# Editing an antibody Fv against an AP2/ERF domain-containing protein

The target was an AP2/ERF domain-containing protein: MKSRKNLTRFTYETTAFQGWRLSLSRSGTTFTKYFSDKKYGSERKALKAAEAALKELKELVENSRKVNGKLSKTTTNKAKKLLKDV

The starting Fv, numbered sequentially along each chain: VH: QVQLVQSGAEVKKPGSSVKVSCKASGGTDDDILIGWVRQAPGQGLEWVGSVIADEEMINYARKFQGRVTITADKSSNIAYMELTSLRFEDTAVYYCARDDDDDPFTNVNPHGNALTVWGQGTTVTVSS VL: QSALTQPPSASGSPGQSVTISCTGTYNDGGGFDSWSWYQQHAGKVPKLMIFEDKPSGSGVPDRFSGSKSGNTASLTVSGLQAEDEADYYCSSVLQRNELRVFGGGTKLTVL

Predicted complex (target, then binder):
Amino acid sequence: MKSRKNLTRFTYETTAFQGWRLSLSRSGTTFTKYFSDKKYGSERKALKAAEAALKELKELVENSRKVNGKLSKTTTNKAKKLLKDV
Amino acid sequence: QVQLVQSGAEVKKPGSSVKVSCKASGGTDDDILIGWVRQAPGQGLEWVGSVIADEEMINYARKFQGRVTITADKSSNIAYMELTSLRFEDTAVYYCARDDDDDPFTNVNPHGNALTVWGQGTTVTVSS
Amino acid sequence: QSALTQPPSASGSPGQSVTISCTGTYNDGGGFDSWSWYQQHAGKVPKLMIFEDKPSGSGVPDRFSGSKSGNTASLTVSGLQAEDEADYYCSSVLQRNELRVFGGGTKLTVL
Repeated sequence: MKSRKNLTRFTYETTAFQGWRLSLSRSGTTFTKYFSDKKYGSERKALKAAEAALKELKELVENSRKVNGKLSKTTTNKAKKLLKDV
Repeated sequence: QVQLVQSGAEVKKPGSSVKVSCKASGGTDDDILIGWVRQAPGQGLEWVGSVIADEEMINYARKFQGRVTITADKSSNIAYMELTSLRFEDTAVYYCARDDDDDPFTNVNPHGNALTVWGQGTTVTVSS
Repeated sequence: QSALTQPPSASGSPGQSVTISCTGTYNDGGGFDSWSWYQQHAGKVPKLMIFEDKPSGSGVPDRFSGSKSGNTASLTVSGLQAEDEADYYCSSVLQRNELRVFGGGTKLTVL
């Protein structure tokens, strides 16, 4: 399957990793999480997990109050925890 | 404050293998990328590869594909780099490096794209 | 080649400004991200000076600054001092395959 916005597809053709990379940048902060096909059982299952995490991450960071034009430490920590738990 | 401590110097014969360890202390984020960088005498920095524990993501530079294995264990906070079929050209200082996710300098990039913390280096000498 | 190209040397007199360029010679359609600059004095561990285009943080003098545009990043050292004499490496991550690459390094000499 092809890469799409915020979700990059990787295969063993170019890496030692097969799966999806989630990458979202907001207010100068970038969040990244890898979703391996091995961990989730298939390309499609890894994609669905990545899409669900991306949706939740967007809702969290897009609705947050900014501090000096940047995400607050509280918001950043919540986003990190969200990505750690998937 | 994160610190990275590496295993001691190694002297190896051509054709053998070496396994270098990198123990993180003071850090708690287990989703941080650990990178491996080497520097041969008088040469520049060269990327070897990286891992996110427990092998959630692994990547190797093409030059090392097939000879390198990089692993990381969340429970011990130790990453390993093993290089096999050693050649004289593998003589170098091998560094592990990662982001310090509590460092204000890098707080705008919380997932390990900055190499803010470096191990002390492990000298690997390949000699017959 | 998927390498970053830096000039092998640069120089300036005390108090002057020097800019070191770093240009990606490999583009797989995904570009480069996580641009960074590392300073290394002889026999020492590399030290991160600039991440993306942000000025240096704690422990890095304000006279170090960076910029980025497309496949090119720049490190500028203003108000040169003798202690700035070191090797400087740019680094970036190829978006297509997540591989980090380093430039060949620039030896900065303070005249």

All structures and effects on binding described here were predicted by computation, not measured.

## Trial 1: heavy T28L and M57F

The heavy chain edits T to L at position 28 and M to F at position 57 ranked worse than the starting design, which remained the parent sequence. They placed a more hydrophobic side chain in CDR-H1 and an aromatic ring in CDR-H2. Neither design could be placed reliably on the target, so no contact explained the drop.

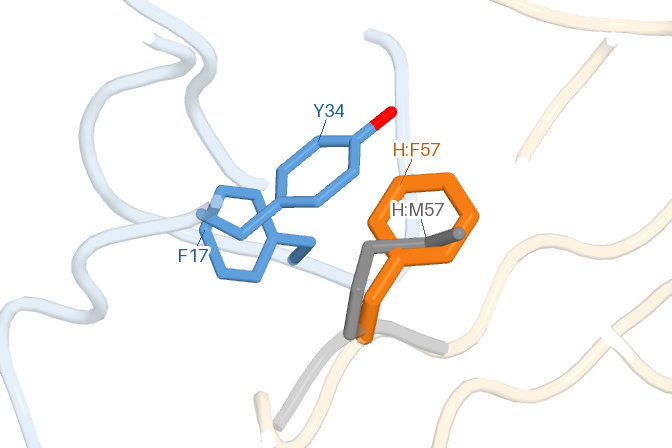
Heavy M to F at position 57 with target F17 and Y34, showing the old side chain in gray, the new one in orange and target residues in blue. Only one of the repeated predictions is pictured each time, with dashes for its possible hydrogen bonds; only those that persist from model to model count as bonds in the text.

## Trial 2: heavy I58K and light E98V

Pairing I to K at heavy position 58 with E to V at light position 98 was predicted to destabilize the complex. A charge added in CDR-H2 and an acid removed from CDR-L3 both shifted the Fv toward positive charge. With the binding mode uncertain, it was unclear whether that mattered.

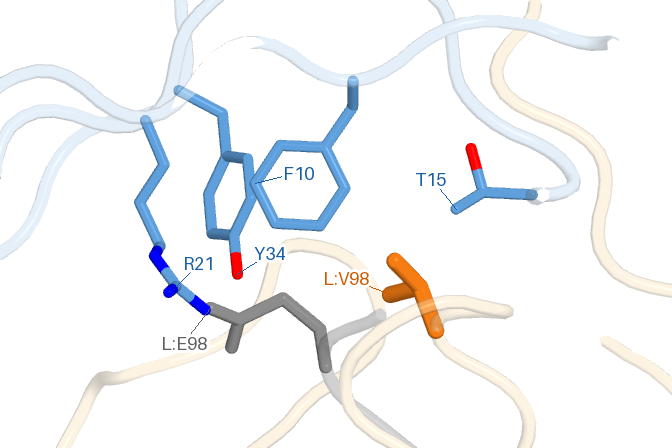
Light E to V at position 98, with target F10, T15, R21 and Y34.

## Trial 3: heavy P104D

On its own, P to D at heavy position 104 ranked worse. Proline restricts the backbone, so its removal may have loosened CDR-H3, although there was no trustworthy pose to support that inference.

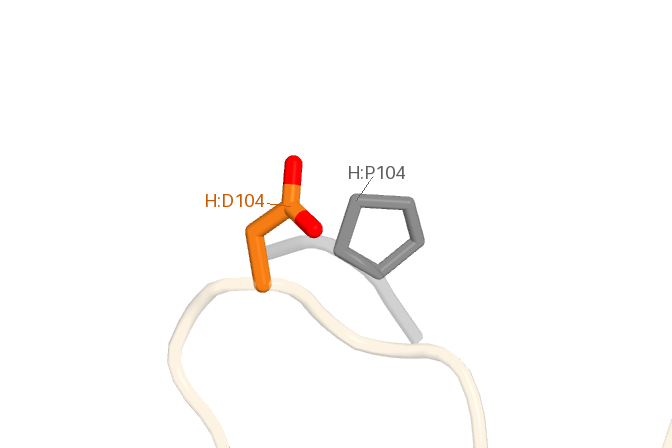
Heavy P to D at position 104, with no target residue close enough to draw.

## Trial 4: heavy D30S and light Q95K

The ranking worsened with D to S at heavy position 30 and Q to K at light position 95. CDR-H1 lost an acid while CDR-L3 gained a base, but the docking was too uncertain to assign either a partner.

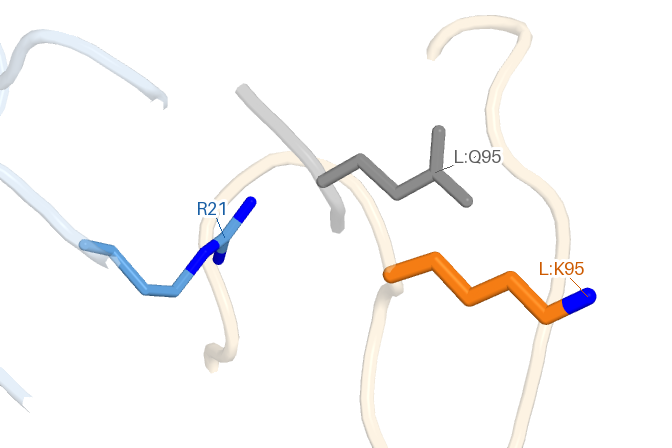
Light Q to K at position 95, with target R21.

## Trial 5: heavy T28G, D31E and H111N

Three heavy chain edits, T to G at position 28, D to E at position 31 and H to N at position 111, were predicted to destabilize the complex. They gave CDR-H1 a freer backbone and a longer acid, and took a ring from CDR-H3. Their contacts remained unresolved.

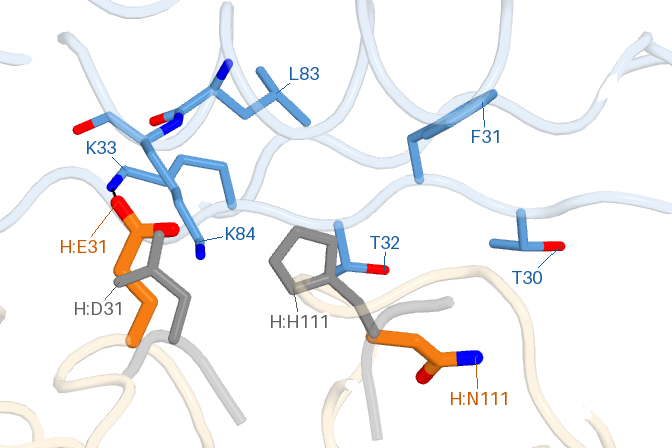
Heavy H to N at position 111 and D to E at position 31, with target T30 through K33, L83 and K84.

## Trial 6: heavy T28Y

T to Y at heavy position 28 ranked worse than the parent sequence. This was the third replacement there to accompany a drop, and the first tested alone. Threonine may have suited CDR-H1 itself, but no dependable contact showed why.

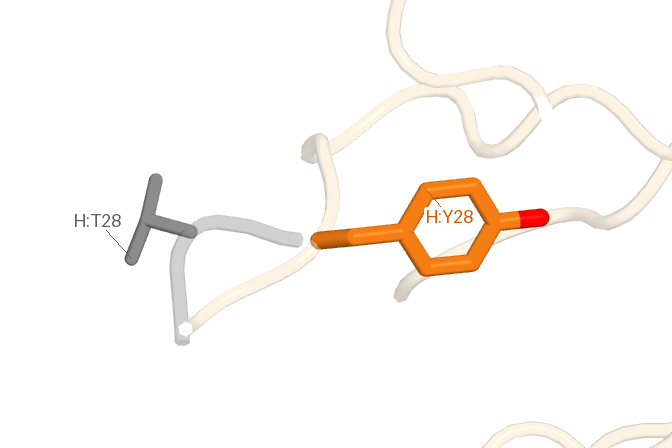
Heavy T to Y at position 28, with the old binder laid onto the new pose and no target residue nearby.

## Trial 7: heavy N59H, N107Q and H111D

In the heavy chain, N to H at position 59, N to Q at position 107 and H to D at position 111 together ranked worse. Reshuffling these polar groups in CDR-H2 and CDR-H3 left the Fv without a settled orientation, and the cause stayed unknown.

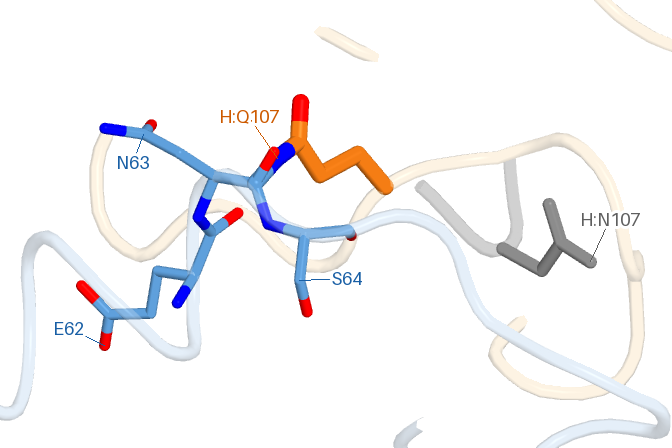
Heavy N to Q at position 107 near target E62, N63 and S64, with the old binder laid onto the new pose.

## Trial 8: heavy I58F

Changing I to F at heavy position 58 was predicted to destabilize the complex. The edit kept this CDR-H2 site hydrophobic, whereas the earlier lysine had charged it. Isoleucine's branched shape may have mattered, though no reliable structure backed this up.

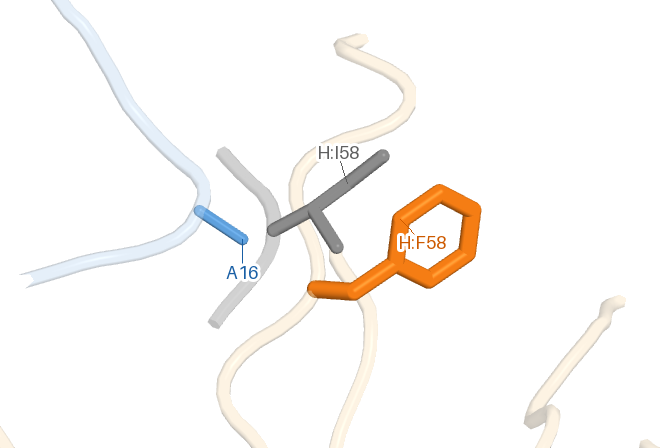
Heavy I to F at position 58, with target A16.

## Trial 9: heavy M57F, light F32Y and S56P

M to F at heavy position 57, with F to Y at light position 32 and S to P at light position 56, ranked better and became the parent sequence. A credible pose emerged, in which heavy F57 of CDR-H2 rested against target F17 and Y34. A flat, rigid ring generally suits such an aromatic patch.

Light Y32 in CDR-L1 and light P56 in CDR-L2 made no consistent target contact. Even so, heavy F57 could not take sole credit, since it had ranked worse alongside heavy L28 in trial 1. The accompanying edits evidently mattered in at least one of these trials.

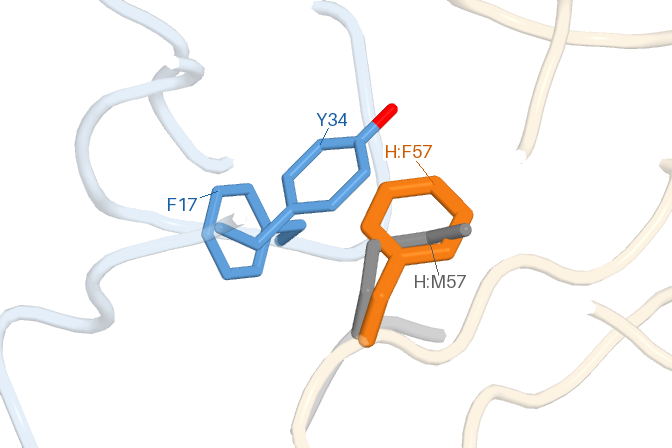
Heavy M to F at position 57, with target F17 and Y34.

## Trial 10: heavy F57N and light E98Q

F to N at heavy position 57 and E to Q at light position 98 were predicted to destabilize the complex severely. In the parent sequence, heavy F57 met target F17 and Y34, while light E98 lay against target F10 and formed a salt bridge with target R21. With two neutral amides instead, the defined pose disappeared. Losing the ring, the charge or both could have been responsible.

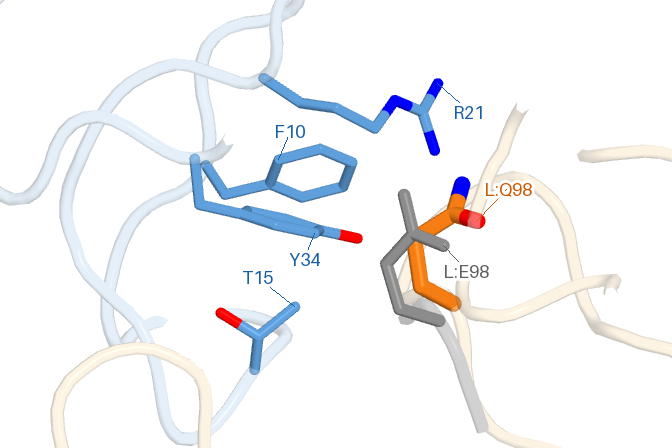
Light E to Q at position 98, overlaid on the earlier pose with target F10, T15, R21 and Y34.

## Trial 11: heavy D30H and N107Q

The heavy chain edits D to H at position 30 and N to Q at position 107 left the ranking about the same and were not kept. Heavy D30 had formed a salt bridge with target K84, whereas histidine found no regular partner. Heavy N107 had only grazed target T30, but the longer glutamine settled against target T76, and heavy H111 gained packing with target T32. The gains may have offset the loss.

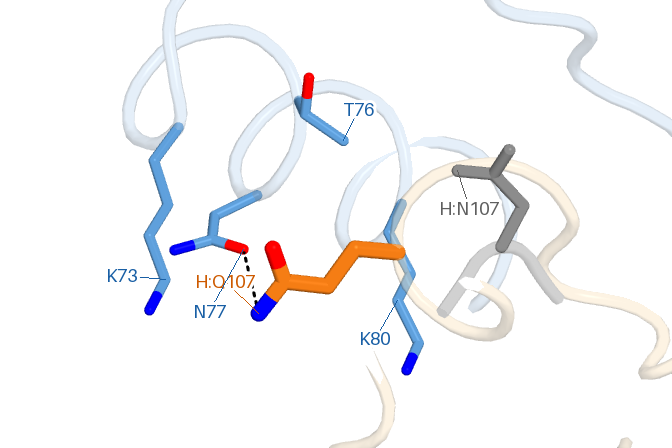
Heavy N to Q at position 107 near target K73, T76, N77 and K80, with the old binder laid onto the new pose.

## Trial 12: heavy E55D

E to D at heavy position 55 was predicted to stabilize the complex and was carried forward. The glutamate in CDR-H2 had lacked a lasting contact. Aspartate, one methylene shorter, nestled against target K33 and Y34, forming a salt bridge to the lysine and a hydrogen bond to the tyrosine's backbone.

Other contacts shifted too. Heavy D54 gained a salt bridge to target K33 as heavy E56 lost its own, and also made a backbone hydrogen bond to target K39. Heavy H111 gained a hydrogen bond to the backbone of target T32. Because this single edit preserved charge, the benefit probably came from better placement of the carboxylate.

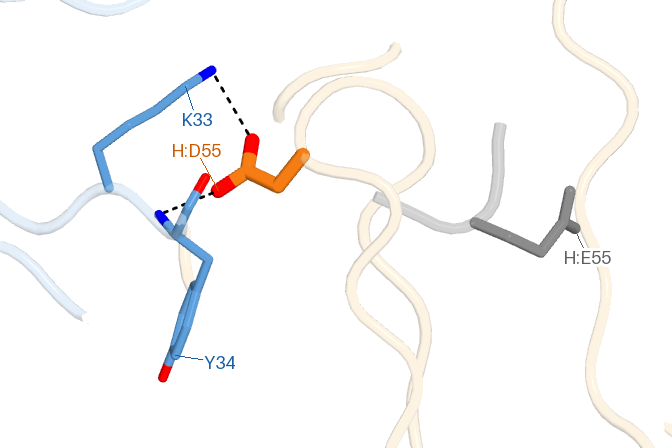
Heavy E to D at position 55 near target K33 and Y34, with the old binder laid onto the new pose.

## Trial 13: heavy D31Q, E56W and V108Y

A heavy chain carrying D to Q at position 31, E to W at position 56 and V to Y at position 108 ranked far worse. Heavy D31 and E56 had leaned on target K84 and K39, respectively, and heavy V108 had brushed target T29 and T30. The variant no longer docked convincingly, perhaps because it removed acids beside lysines or crowded the interface with large rings.

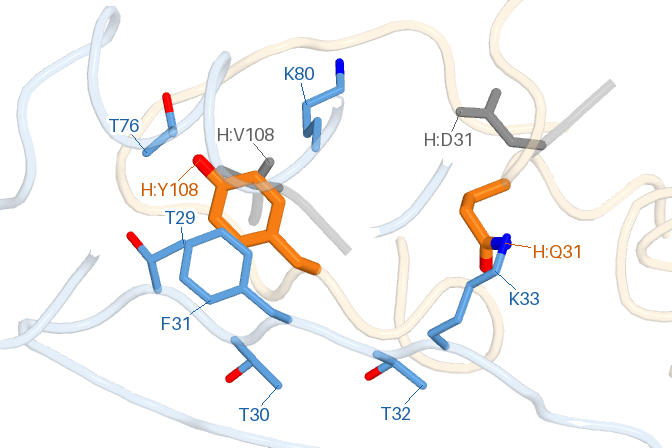
Heavy V to Y at position 108 and D to Q at position 31, overlaid on the earlier pose with target T29 through K33, T76 and K80.

## Trial 14: heavy D55Y, E56D and N107Y

D to Y at position 55, E to D at position 56 and N to Y at position 107, all heavy, were predicted to destabilize the complex greatly. No reliable pose remained. Losing the salt bridge from heavy D55 to target K33 was a plausible cause, but shortening heavy E56 beside target K39, or enlarging the previously unengaged heavy N107, could also have contributed.

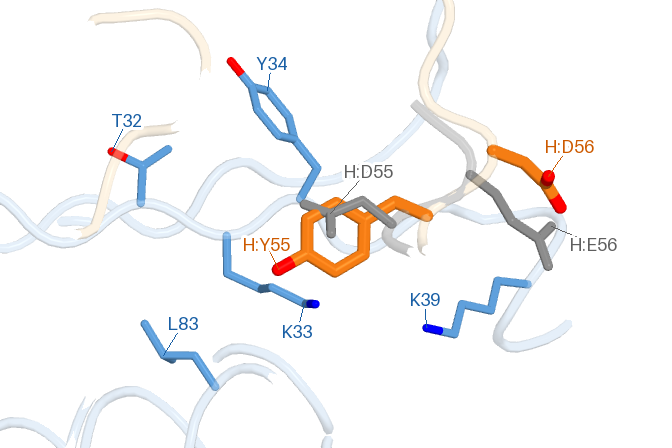
Heavy D to Y at position 55 and E to D at position 56, overlaid on the earlier pose with target T32, K33, Y34, K39 and L83.

## Trial 15: heavy I52F and E56Q

With I to F at heavy position 52 and E to Q at heavy position 56, the design ranked far worse. These CDR-H2 residues had contacted target Y34 and K39, respectively, and the pose became uncertain without them. Phenylalanine may have been too bulky beside the tyrosine, while glutamine kept glutamate's length but lacked its charge attraction to lysine.

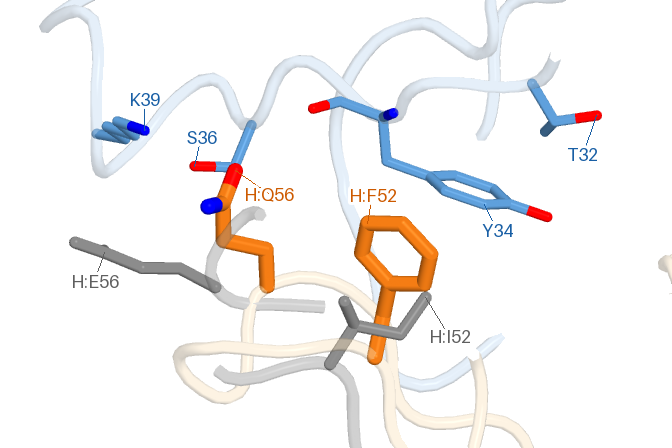
Heavy E to Q at position 56 and I to F at position 52, with target T32, Y34, S36 and K39.

## Trial 16: light N97T and E98D

The light chain edits N to T at position 97 and E to D at position 98 ranked better, giving a new parent sequence. In CDR-L3, light position 97 stayed peripheral, trading faint contact with target T14 and T15 for faint contact with target F10 and T15. Light D98 kept the packing against target F10 and R21, the salt bridge to that arginine and the hydrogen bond to target Y34, and now also packed against that tyrosine.

Light Q95 gained a backbone hydrogen bond to target R21. Meanwhile, heavy D30 lost its salt bridge to target K84, and heavy H111 lost its hydrogen bond to target T32 and its packing with target K33. The shorter acid may have drawn CDR-L3 closer, but the two edits were not tested separately.

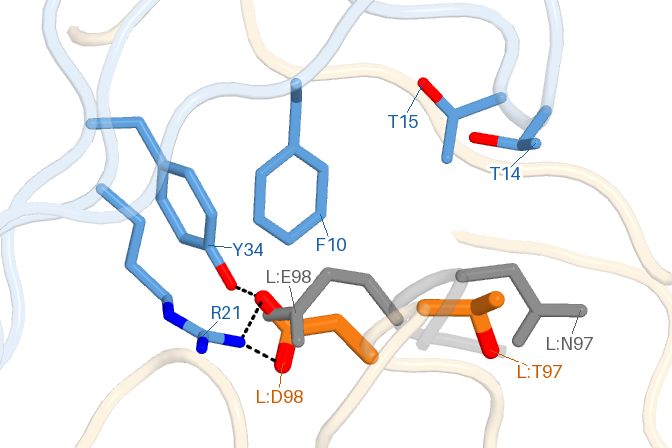
Light E to D at position 98 and N to T at position 97, with target F10, T14, T15, R21 and Y34.

## Trial 17: heavy N107Y and N109F

N to Y at heavy position 107 and N to F at heavy position 109 ranked about level with the parent sequence, which was retained. In CDR-H3, heavy position 107 went from skimming target K80 to skimming target T29 and T30. Heavy F109 exchanged asparagine's hydrogen bond to target T32 for packing against target F31 and K80 and a hydrogen bond between its backbone and that of target T30. The exchange appeared roughly even.

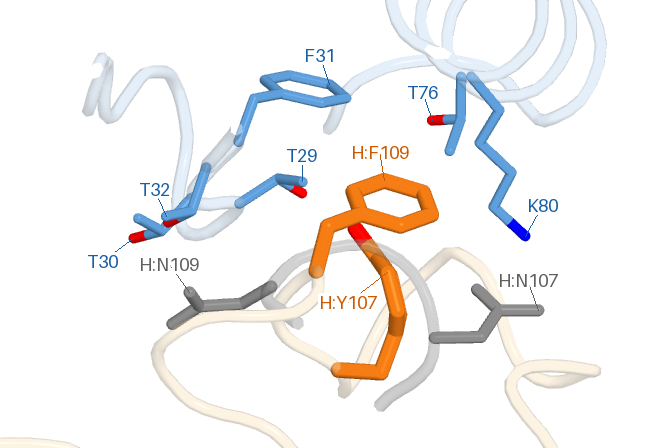
Heavy N to F at position 109 and N to Y at position 107, with target T29 through T32, T76 and K80.

## The resulting design and what the target wants

The best design came from trial 16: VH: QVQLVQSGAEVKKPGSSVKVSCKASGGTDDDILIGWVRQAPGQGLEWVGSVIADDEFINYARKFQGRVTITADKSSNIAYMELTSLRFEDTAVYYCARDDDDDPFTNVNPHGNALTVWGQGTTVTVSS VL: QSALTQPPSASGSPGQSVTISCTGTYNDGGGYDSWSWYQQHAGKVPKLMIFEDKPPGSGVPDRFSGSKSGNTASLTVSGLQAEDEADYYCSSVLQRTDLRVFGGGTKLTVL

It carried E to D at position 55 and M to F at position 57 in the heavy chain. The light chain carried F to Y at position 32, S to P at position 56, N to T at position 97 and E to D at position 98. It ranked far better than the start, with moderate confidence in its predicted interface.

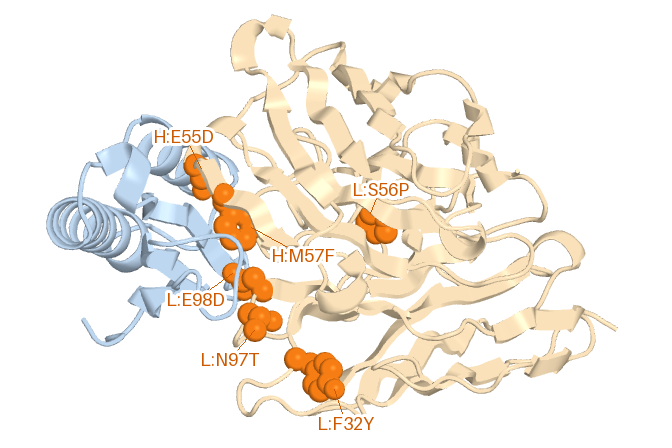
The final complex, with the target in pale blue, the binder in pale orange and side chains that differ from the start as orange spheres.

The predictions favored acids facing the target's basic residues. Heavy D54 and D55 paired with target K33, heavy D54 and E56 met target K39, heavy D29 and D31 met target K84, and light D98 paired with target R21. Aspartate outranked glutamate at heavy position 55 and, alongside a neighboring edit, at light position 98.

They also favored hydrophobic packing around target Y34, from a branched side chain at heavy position 52 and an aromatic ring at heavy position 57 that also reached target F17. Heavy V108 through H111 covered the target strand around T32, with some tolerance for substitution at heavy positions 107 and 109.

The predictions argued against neutralizing the acids at heavy positions 55 and 56 or light position 98, removing the ring at heavy position 57, or adding large rings at heavy positions 52, 55, 56 and 108. Those warnings came from combined edits, so the cost of each alone remained unknown.